# Side chains at the interface: a minibinder for ribosomal protein L6

The target was the archaeal 50S ribosomal protein L6, and the binder was a helical miniprotein of 65 residues.

Target sequence: MKIEINEKIEFPEGFEFGINNSEIYVKGNSKETKKTFNLRGINVEKSGNSLTLSVKNGTKRHRKIIKTIAAHLKNIIQGLKEEFVYKLEIAYVHFPVTLEINKEKREFYIKNFLGEKRPRIAKIIPGAEVIIERNIITIKSHDKEIAGQMAANLEKATKIKNRDRRKFQDGIFITEKPGRKI

Starting design: MSRRNRRLRELGYRILRYLMRRGIRENRHMLERGEISPEEYDRRLQGIINFIAALFDVVDEIYTQ

Backbone model:
Amino acid sequence: MKIEINEKIEFPEGFEFGINNSEIYVKGNSKETKKTFNLRGINVEKSGNSLTLSVKNGTKRHRKIIKTIAAHLKNIIQGLKEEFVYKLEIAYVHFPVTLEINKEKREFYIKNFLGEKRPRIAKIIPGAEVIIERNIITIKSHDKEIAGQMAANLEKATKIKNRDRRKFQDGIFITEKPGRKI
Amino acid sequence: MSRRNRRLRELGYRILRYLMRRGIRENRHMLERGEISPEEYDRRLQGIINFIAALFDVVDEIYTQ
């Protein structure tokens, strides 16, 4: 069954957006996201503060693709409007931990964790902003998956793997996630 | 240590970790709302962690045999 399909995405006032071939860009709050989509057979039209995705003789497959693209764009808009934010905090009992970022190597260093001589290292994912303030770590990204993975990398870096878990309270812990109200 | 005690110990650890995360989050919210100073945040944070650590020790003592 073939029907005309239209999906309109509204952009907040002050946002810039556009399309170049298969790439859609969105700029807002001094940040930019670009994403390439499979737009084969899909018309994309910019009008005012909106983009419209349309197909005149659309199939169920076209509807699925258009809905997926629209969902990605809505997530991008939400992330640029209010970036996805994770909060993590470092906990220790006996061994004060020093946290450092090497921006050039894109590495997060966790020094003196459990008194270990070698620092623990977490890779900083491109697209994630990581901010250290005292014992609080803030991760920001316009992409929810990137922010979540970056938070997971930090929590995993201080995971205690031995069978004796008496030091279980030490580590970096996610203490706030983006999304629904708790 | 029995399998039941090991499972109960792991459950206790998970509960204490959940409570620790919740307490740490609330302490940070107090700082963000301006209800406590950064120095008081640090002091309260250490108190929460030390209290939870003591409770981890209790769980370990009860279920390690």

All structures and changes in binding described here came from computation, with nothing measured experimentally.

The starting design laid two helices across the target's strands and loops. On helix 1, binder Tyr13, Arg17, Met20 and Arg21 covered a patch around target Phe168 and Phe173, while binder Ile24, Arg28, His29 and Glu32 faced strands bearing target Lys87, Glu89, Thr175 and Glu176. Helix 2 ran back from target Arg134, past Ala91, to Gln169.

## Round 1: I24D

Predicted binding was greatly reduced by I24D. Binder Ile24, on helix 1, had rested against target Glu89 and Thr175. The variant could not be placed reliably on the target, so its contacts were unknown, but a carboxylate so near Glu89 would probably be repelled.

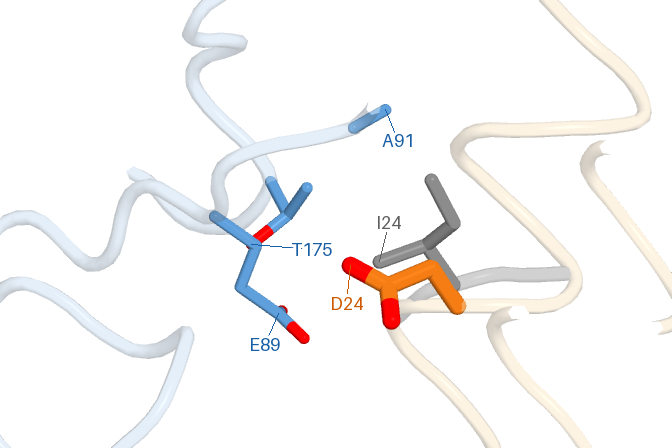
I24D overlaid on the earlier pose, with the old side chain gray, the new one orange, and target Glu89, Ala91 and Thr175 blue. Dashes in these pictures mark polar contacts in a single prediction; only those that persist from model to model count as bonds in the text.

## Round 2: R21Y

With R21Y, the modelled interaction got weaker. Binder Arg21 had formed a salt bridge with target Glu155 and lain against Phe173. Tyrosine instead hydrogen-bonded to the backbone of target Thr175 and Ile182, which apparently did not make up for the lost charge pair and aromatic contact.

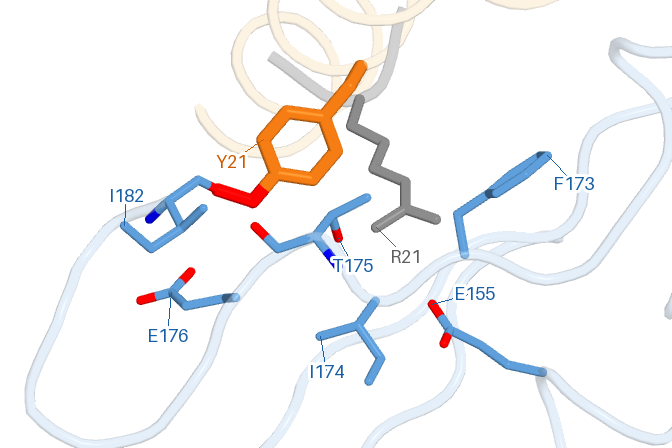
R21Y with target Glu155, Phe173, Thr175 and Ile182.

## Round 3: D60Y

D60Y improved predicted binding and was carried forward. Binder Asp60, near the end of helix 2, had no lasting contact, whereas tyrosine reached target Arg166. An aromatic ring can lie favorably along an arginine, which may have helped here. Elsewhere, binder Pro38 lost touch with target Arg134.

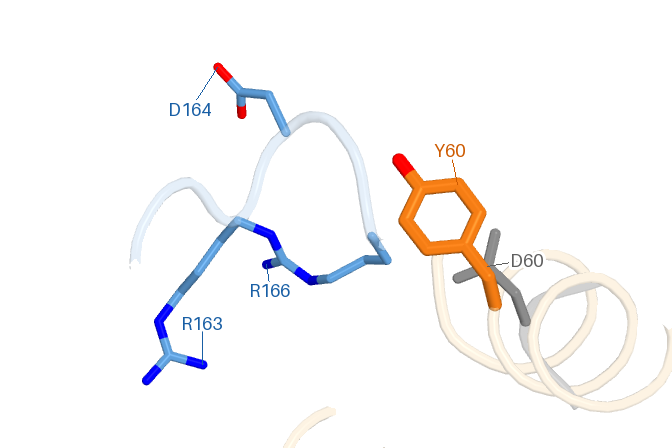
D60Y with target Arg163, Asp164 and Arg166.

## Round 4: I49W

The I49W variant was predicted to bind far worse than the best design so far. Binder Ile49, midway along helix 2, had sat against target Ala91. Tryptophan also touched target Tyr92, Val93, Phe168, Gln169 and Phe173, and hydrogen-bonded to Asp170. However, binder Tyr13 lost target Phe168, and binder Met20 and Ala53 lost target Gln169. The bulky ring probably made its contacts at the expense of the surrounding fit.

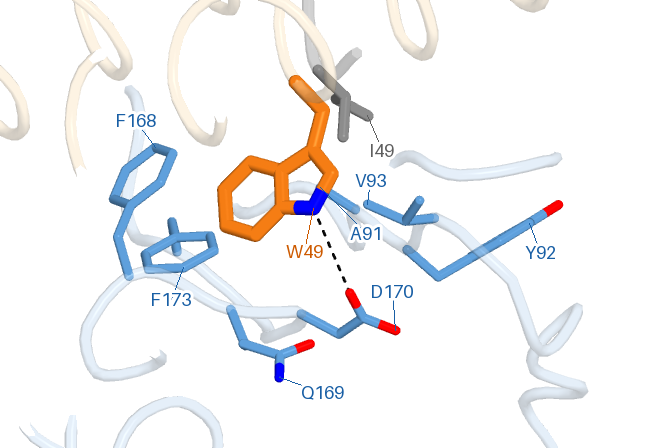
I49W with target Ala91, Tyr92, Phe168, Gln169 and Asp170.

## Round 5: L45H

L45H was expected to enhance affinity, and it joined D60Y in the best design so far. On helix 2, binder His45 kept leucine's contact with target Asn135 and added a hydrogen bond to the backbone of Ile90. Binder Met20 also reached target Ala91. The likely advantage was that histidine could both fill the space and satisfy a polar backbone group.

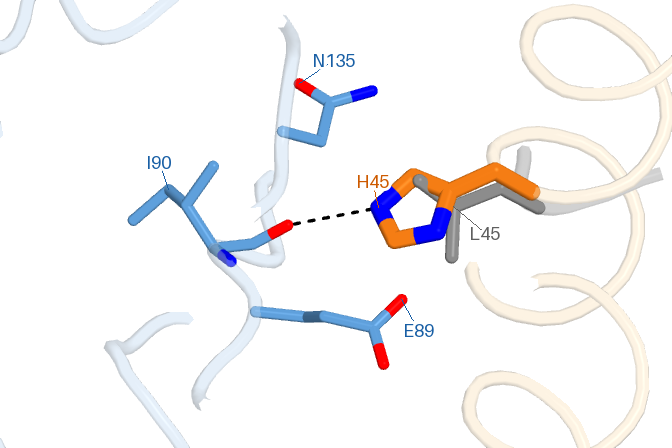
L45H with target Glu89, Ile90 and Asn135.

## Round 6: Y13S + R28W

The predicted effect of Y13S + R28W, both on helix 1, was negative. Binder Arg28 had formed salt bridges with target Glu89 and Glu176 and hydrogen bonds with Thr175; tryptophan merely leaned on target Glu133 and Ile136. Binder Tyr41 also lost its hydrogen bond to target Glu89. At binder position 13, a faint contact with target Arg165 gave way to a hydrogen bond with the backbone of Arg166. Losing the arginine network was a plausible cause, although this round could not separate the edits.

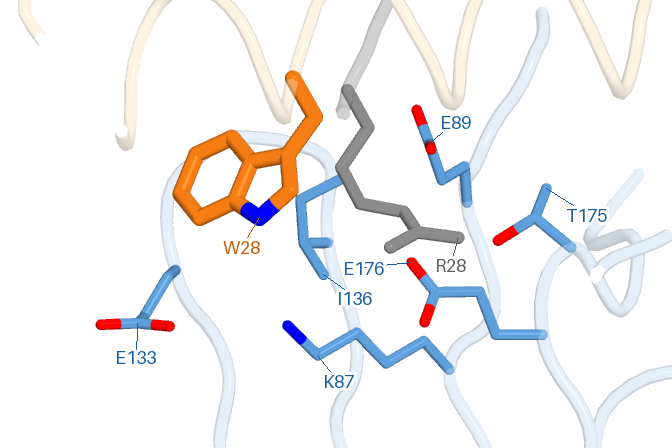
R28W with target Glu89, Glu133, Ile136, Thr175 and Glu176.

## Round 7: R33E + F56L

R33E + F56L left predicted binding essentially unchanged, and neither was kept. Binder position 33 had no steady partner with either charge. On helix 2, binder Leu56 retained phenylalanine's contact with target Gln169 but not with Phe168, suggesting that this aromatic pairing was dispensable.

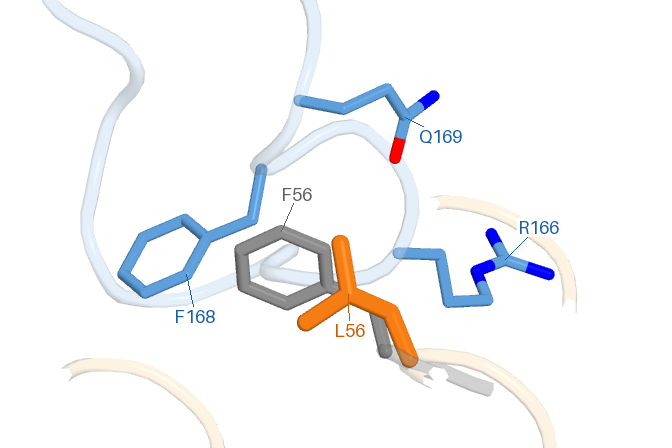
F56L with target Arg166, Phe168 and Gln169.

## Round 8: R6L + R9P

The modelled interaction stayed about as strong with R6L + R9P, and the pair was set aside. Binder Arg6 had been near the like charge of target Arg163, whereas leucine lay against target Arg165. Binder Arg9 had only grazed target Arg163, and proline made no stable contact. Relief of repulsion might have offset proline's strain on helix 1, or this end may simply have mattered little.

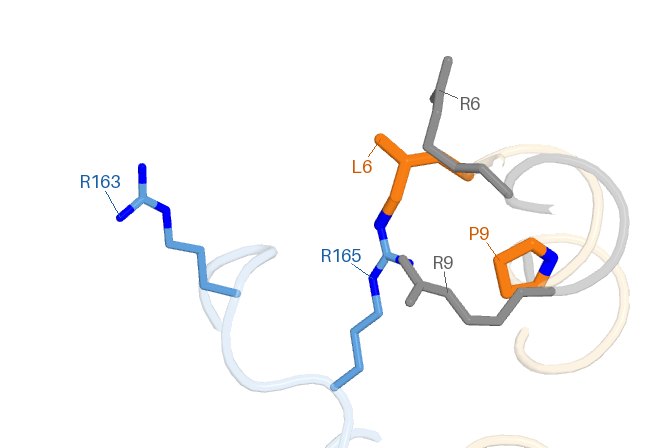
R6L + R9P with target Arg163 and Arg165.

## Round 9: R28H

R28H reduced predicted binding. Binder His28 still touched target Lys87 and Ile136, but the links to Glu89, Thr175 and Glu176 were gone. Shorter and mostly uncharged, histidine seemed unable to span the target's two glutamates as arginine had.

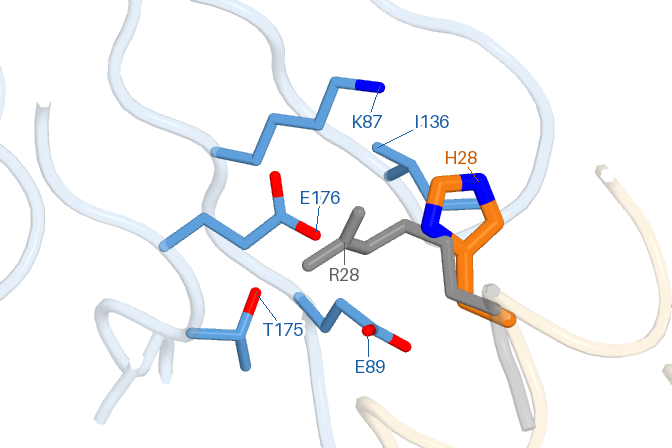
R28H with target Lys87, Glu89, Ile136, Thr175 and Glu176.

## Round 10: Y41K

The predicted effect of Y41K was roughly neutral, so tyrosine stayed. On helix 2, binder Lys41 replaced the hydrogen bond to target Glu89 with a salt bridge and kept contact with Ile136, though not Asn135. Either side chain could apparently offer a polar tip to the glutamate and a nonpolar surface to the isoleucine.

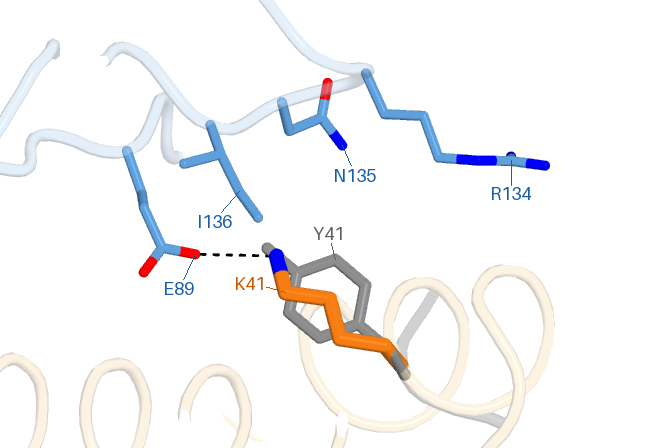
Y41K with target Glu89, Asn135 and Ile136.

## Round 11: I24T

The I24T variant was predicted to bind about equally well and was not adopted. Binder Thr24 only brushed target Glu89 and Thr175, where isoleucine had fitted closely. Tight packing here thus seemed unnecessary, pointing to charge more than size as the trouble with aspartate in round 1.

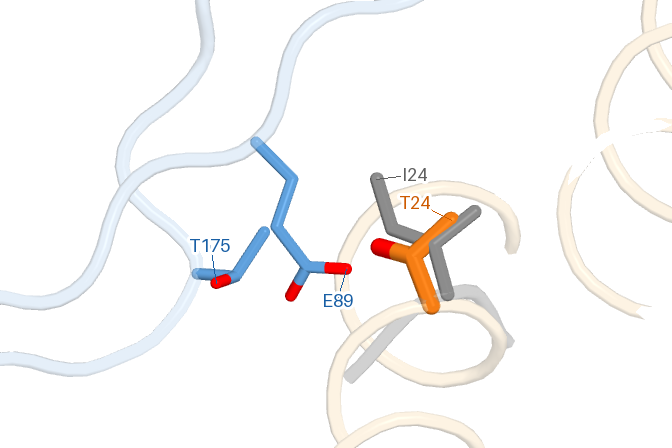
I24T with target Glu89 and Thr175.

## Round 12: I24L + H29R

With I24L + H29R, the modelled interaction got stronger, and both edits were carried forward. Binder Arg29 formed a salt bridge with target Glu176 in place of histidine's hydrogen bond. Binder Leu24 touched target Glu89 and Thr175 more lightly than isoleucine had, and binder Arg21 gained a hydrogen bond to the backbone of target Ile174. The charge pair or a small resettling of helix 1 could have helped, but neither edit could be credited alone.

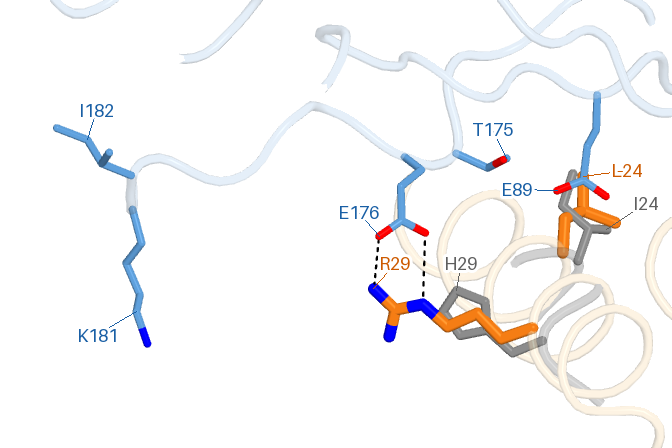
I24L + H29R with target Glu89, Thr175 and Glu176.

## Round 13: R29H + D42E

Predicted binding was about the same after R29H + D42E, and the pair was not retained. Binder His29 returned to hydrogen bonding with target Glu176, while binder Glu42, on helix 2, preserved aspartate's salt bridge to target Arg134. This cast doubt on the need for a charge at binder position 29, though the second edit could have masked a loss.

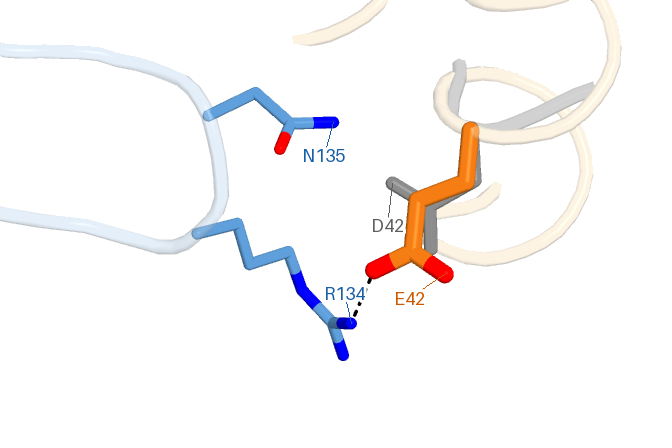
D42E with target Arg134 and Asn135.

## Round 14: L24G + Q46R

L24G + Q46R was expected to reduce affinity sharply. Binder Gly24 kept only a marginal contact with target Glu89, and binder Arg21 lost its bond to target Ile174. On helix 2, binder Arg46 maintained glutamine's hydrogen bond to the backbone of target Tyr92 and added one to that of Val93. These contacts hardly explained so large an effect. Glycine may have loosened helix 1, but a cost from the arginine could not be excluded.

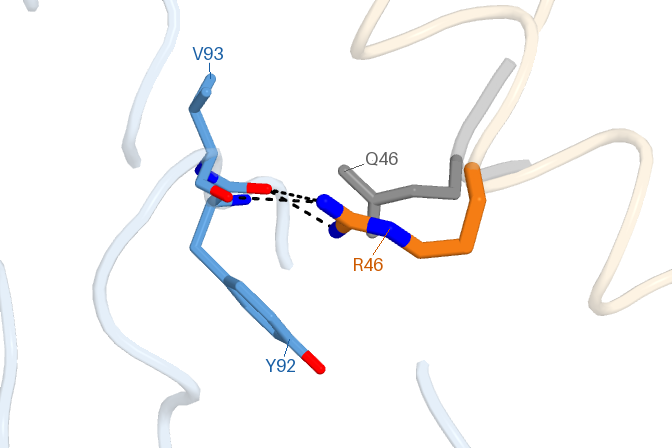
Q46R with target Tyr92 and Val93.

## Round 15: Y60D

Y60D made no appreciable difference to predicted binding, and tyrosine remained. By now binder Tyr60 lay against target Arg165 and hydrogen-bonded to it, while aspartate again found no regular partner. The benefit in round 3 may have depended on the rest of the design; the contacts did not show why it could now be given up.

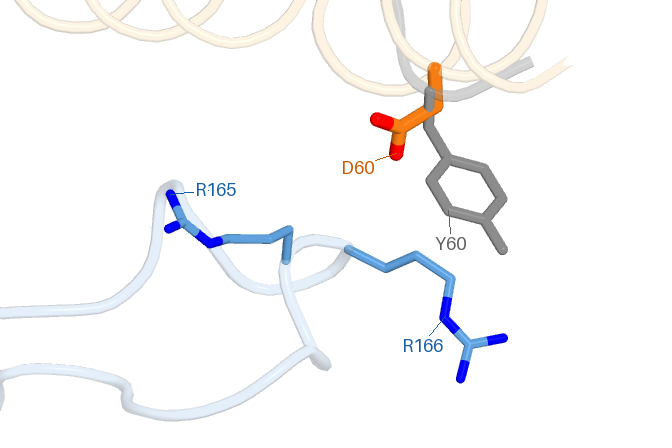
Y60D with target Arg165 and Arg166.

## Round 16: R28W

On its own, R28W made the modelled interaction much weaker. Binder Trp28 touched only target Ile136, giving up Lys87, Glu89, Thr175 and Glu176. This supported the reading of round 6: a large neutral ring appeared to be a poor match for a site offering charges and hydrogen bonds.

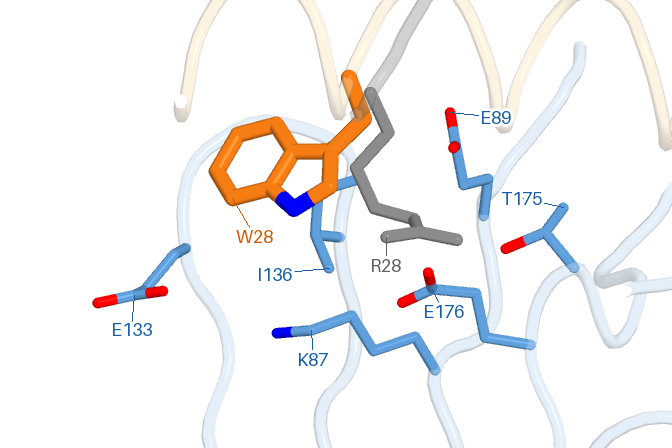
R28W with target Lys87, Glu89, Ile136, Thr175 and Glu176.

## Round 17: R28N

The R28N variant was predicted to bind worse. Binder Asn28 likewise kept only target Ile136, and a new hydrogen bond from binder His45 to target Glu89 did not compensate. Polarity alone seemed insufficient, since every replacement tried here lacked arginine's combination of reach and positive charge.

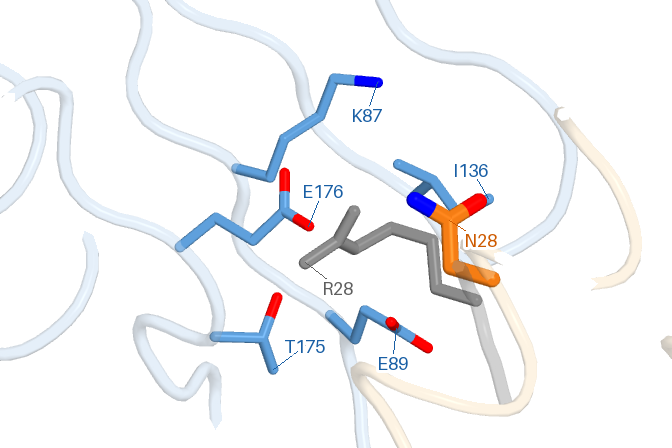
R28N with target Glu89, Ile136, Thr175 and Glu176.

## The best design and what the target favored

The best design overall came from round 12. It carried I24L + H29R + L45H + D60Y and was predicted to bind far better than the start, with a confidently modelled interface.

Final design: MSRRNRRLRELGYRILRYLMRRGLRENRRMLERGEISPEEYDRRHQGIINFIAALFDVVYEIYTQ

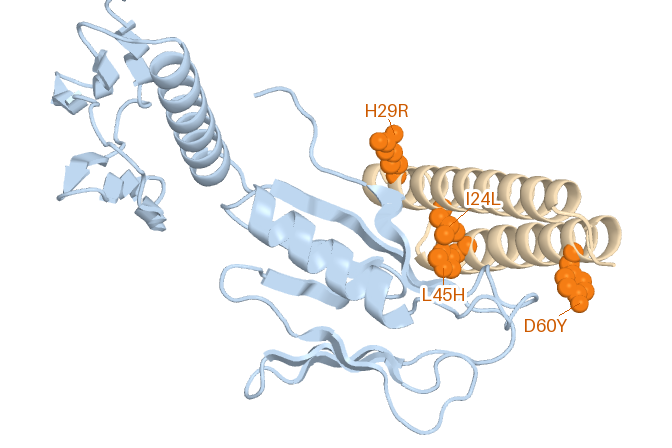
The final complex, with the target pale blue, the binder pale orange and the side chains of I24L + H29R + L45H + D60Y as orange spheres.

The predictions favored long, positive side chains facing the target's glutamates, most clearly binder Arg28 between target Glu89 and Glu176, and binder Arg21 beside target Glu155. They also favored histidine at binder position 45, able to bond to the target's backbone, and isoleucine over tryptophan at position 49. Binder Leu24 and Arg29 were preferred as a pair, while Tyr60 helped in only one of two settings.

There appeared to be more freedom at binder positions 6, 9 and 33, and room for tyrosine or lysine at 41, either acidic residue at 42, and phenylalanine or leucine at 56. The predictions argued against replacing binder Arg21 or Arg28, crowding position 49, placing a negative charge at 24, or combining glycine there with arginine at 46.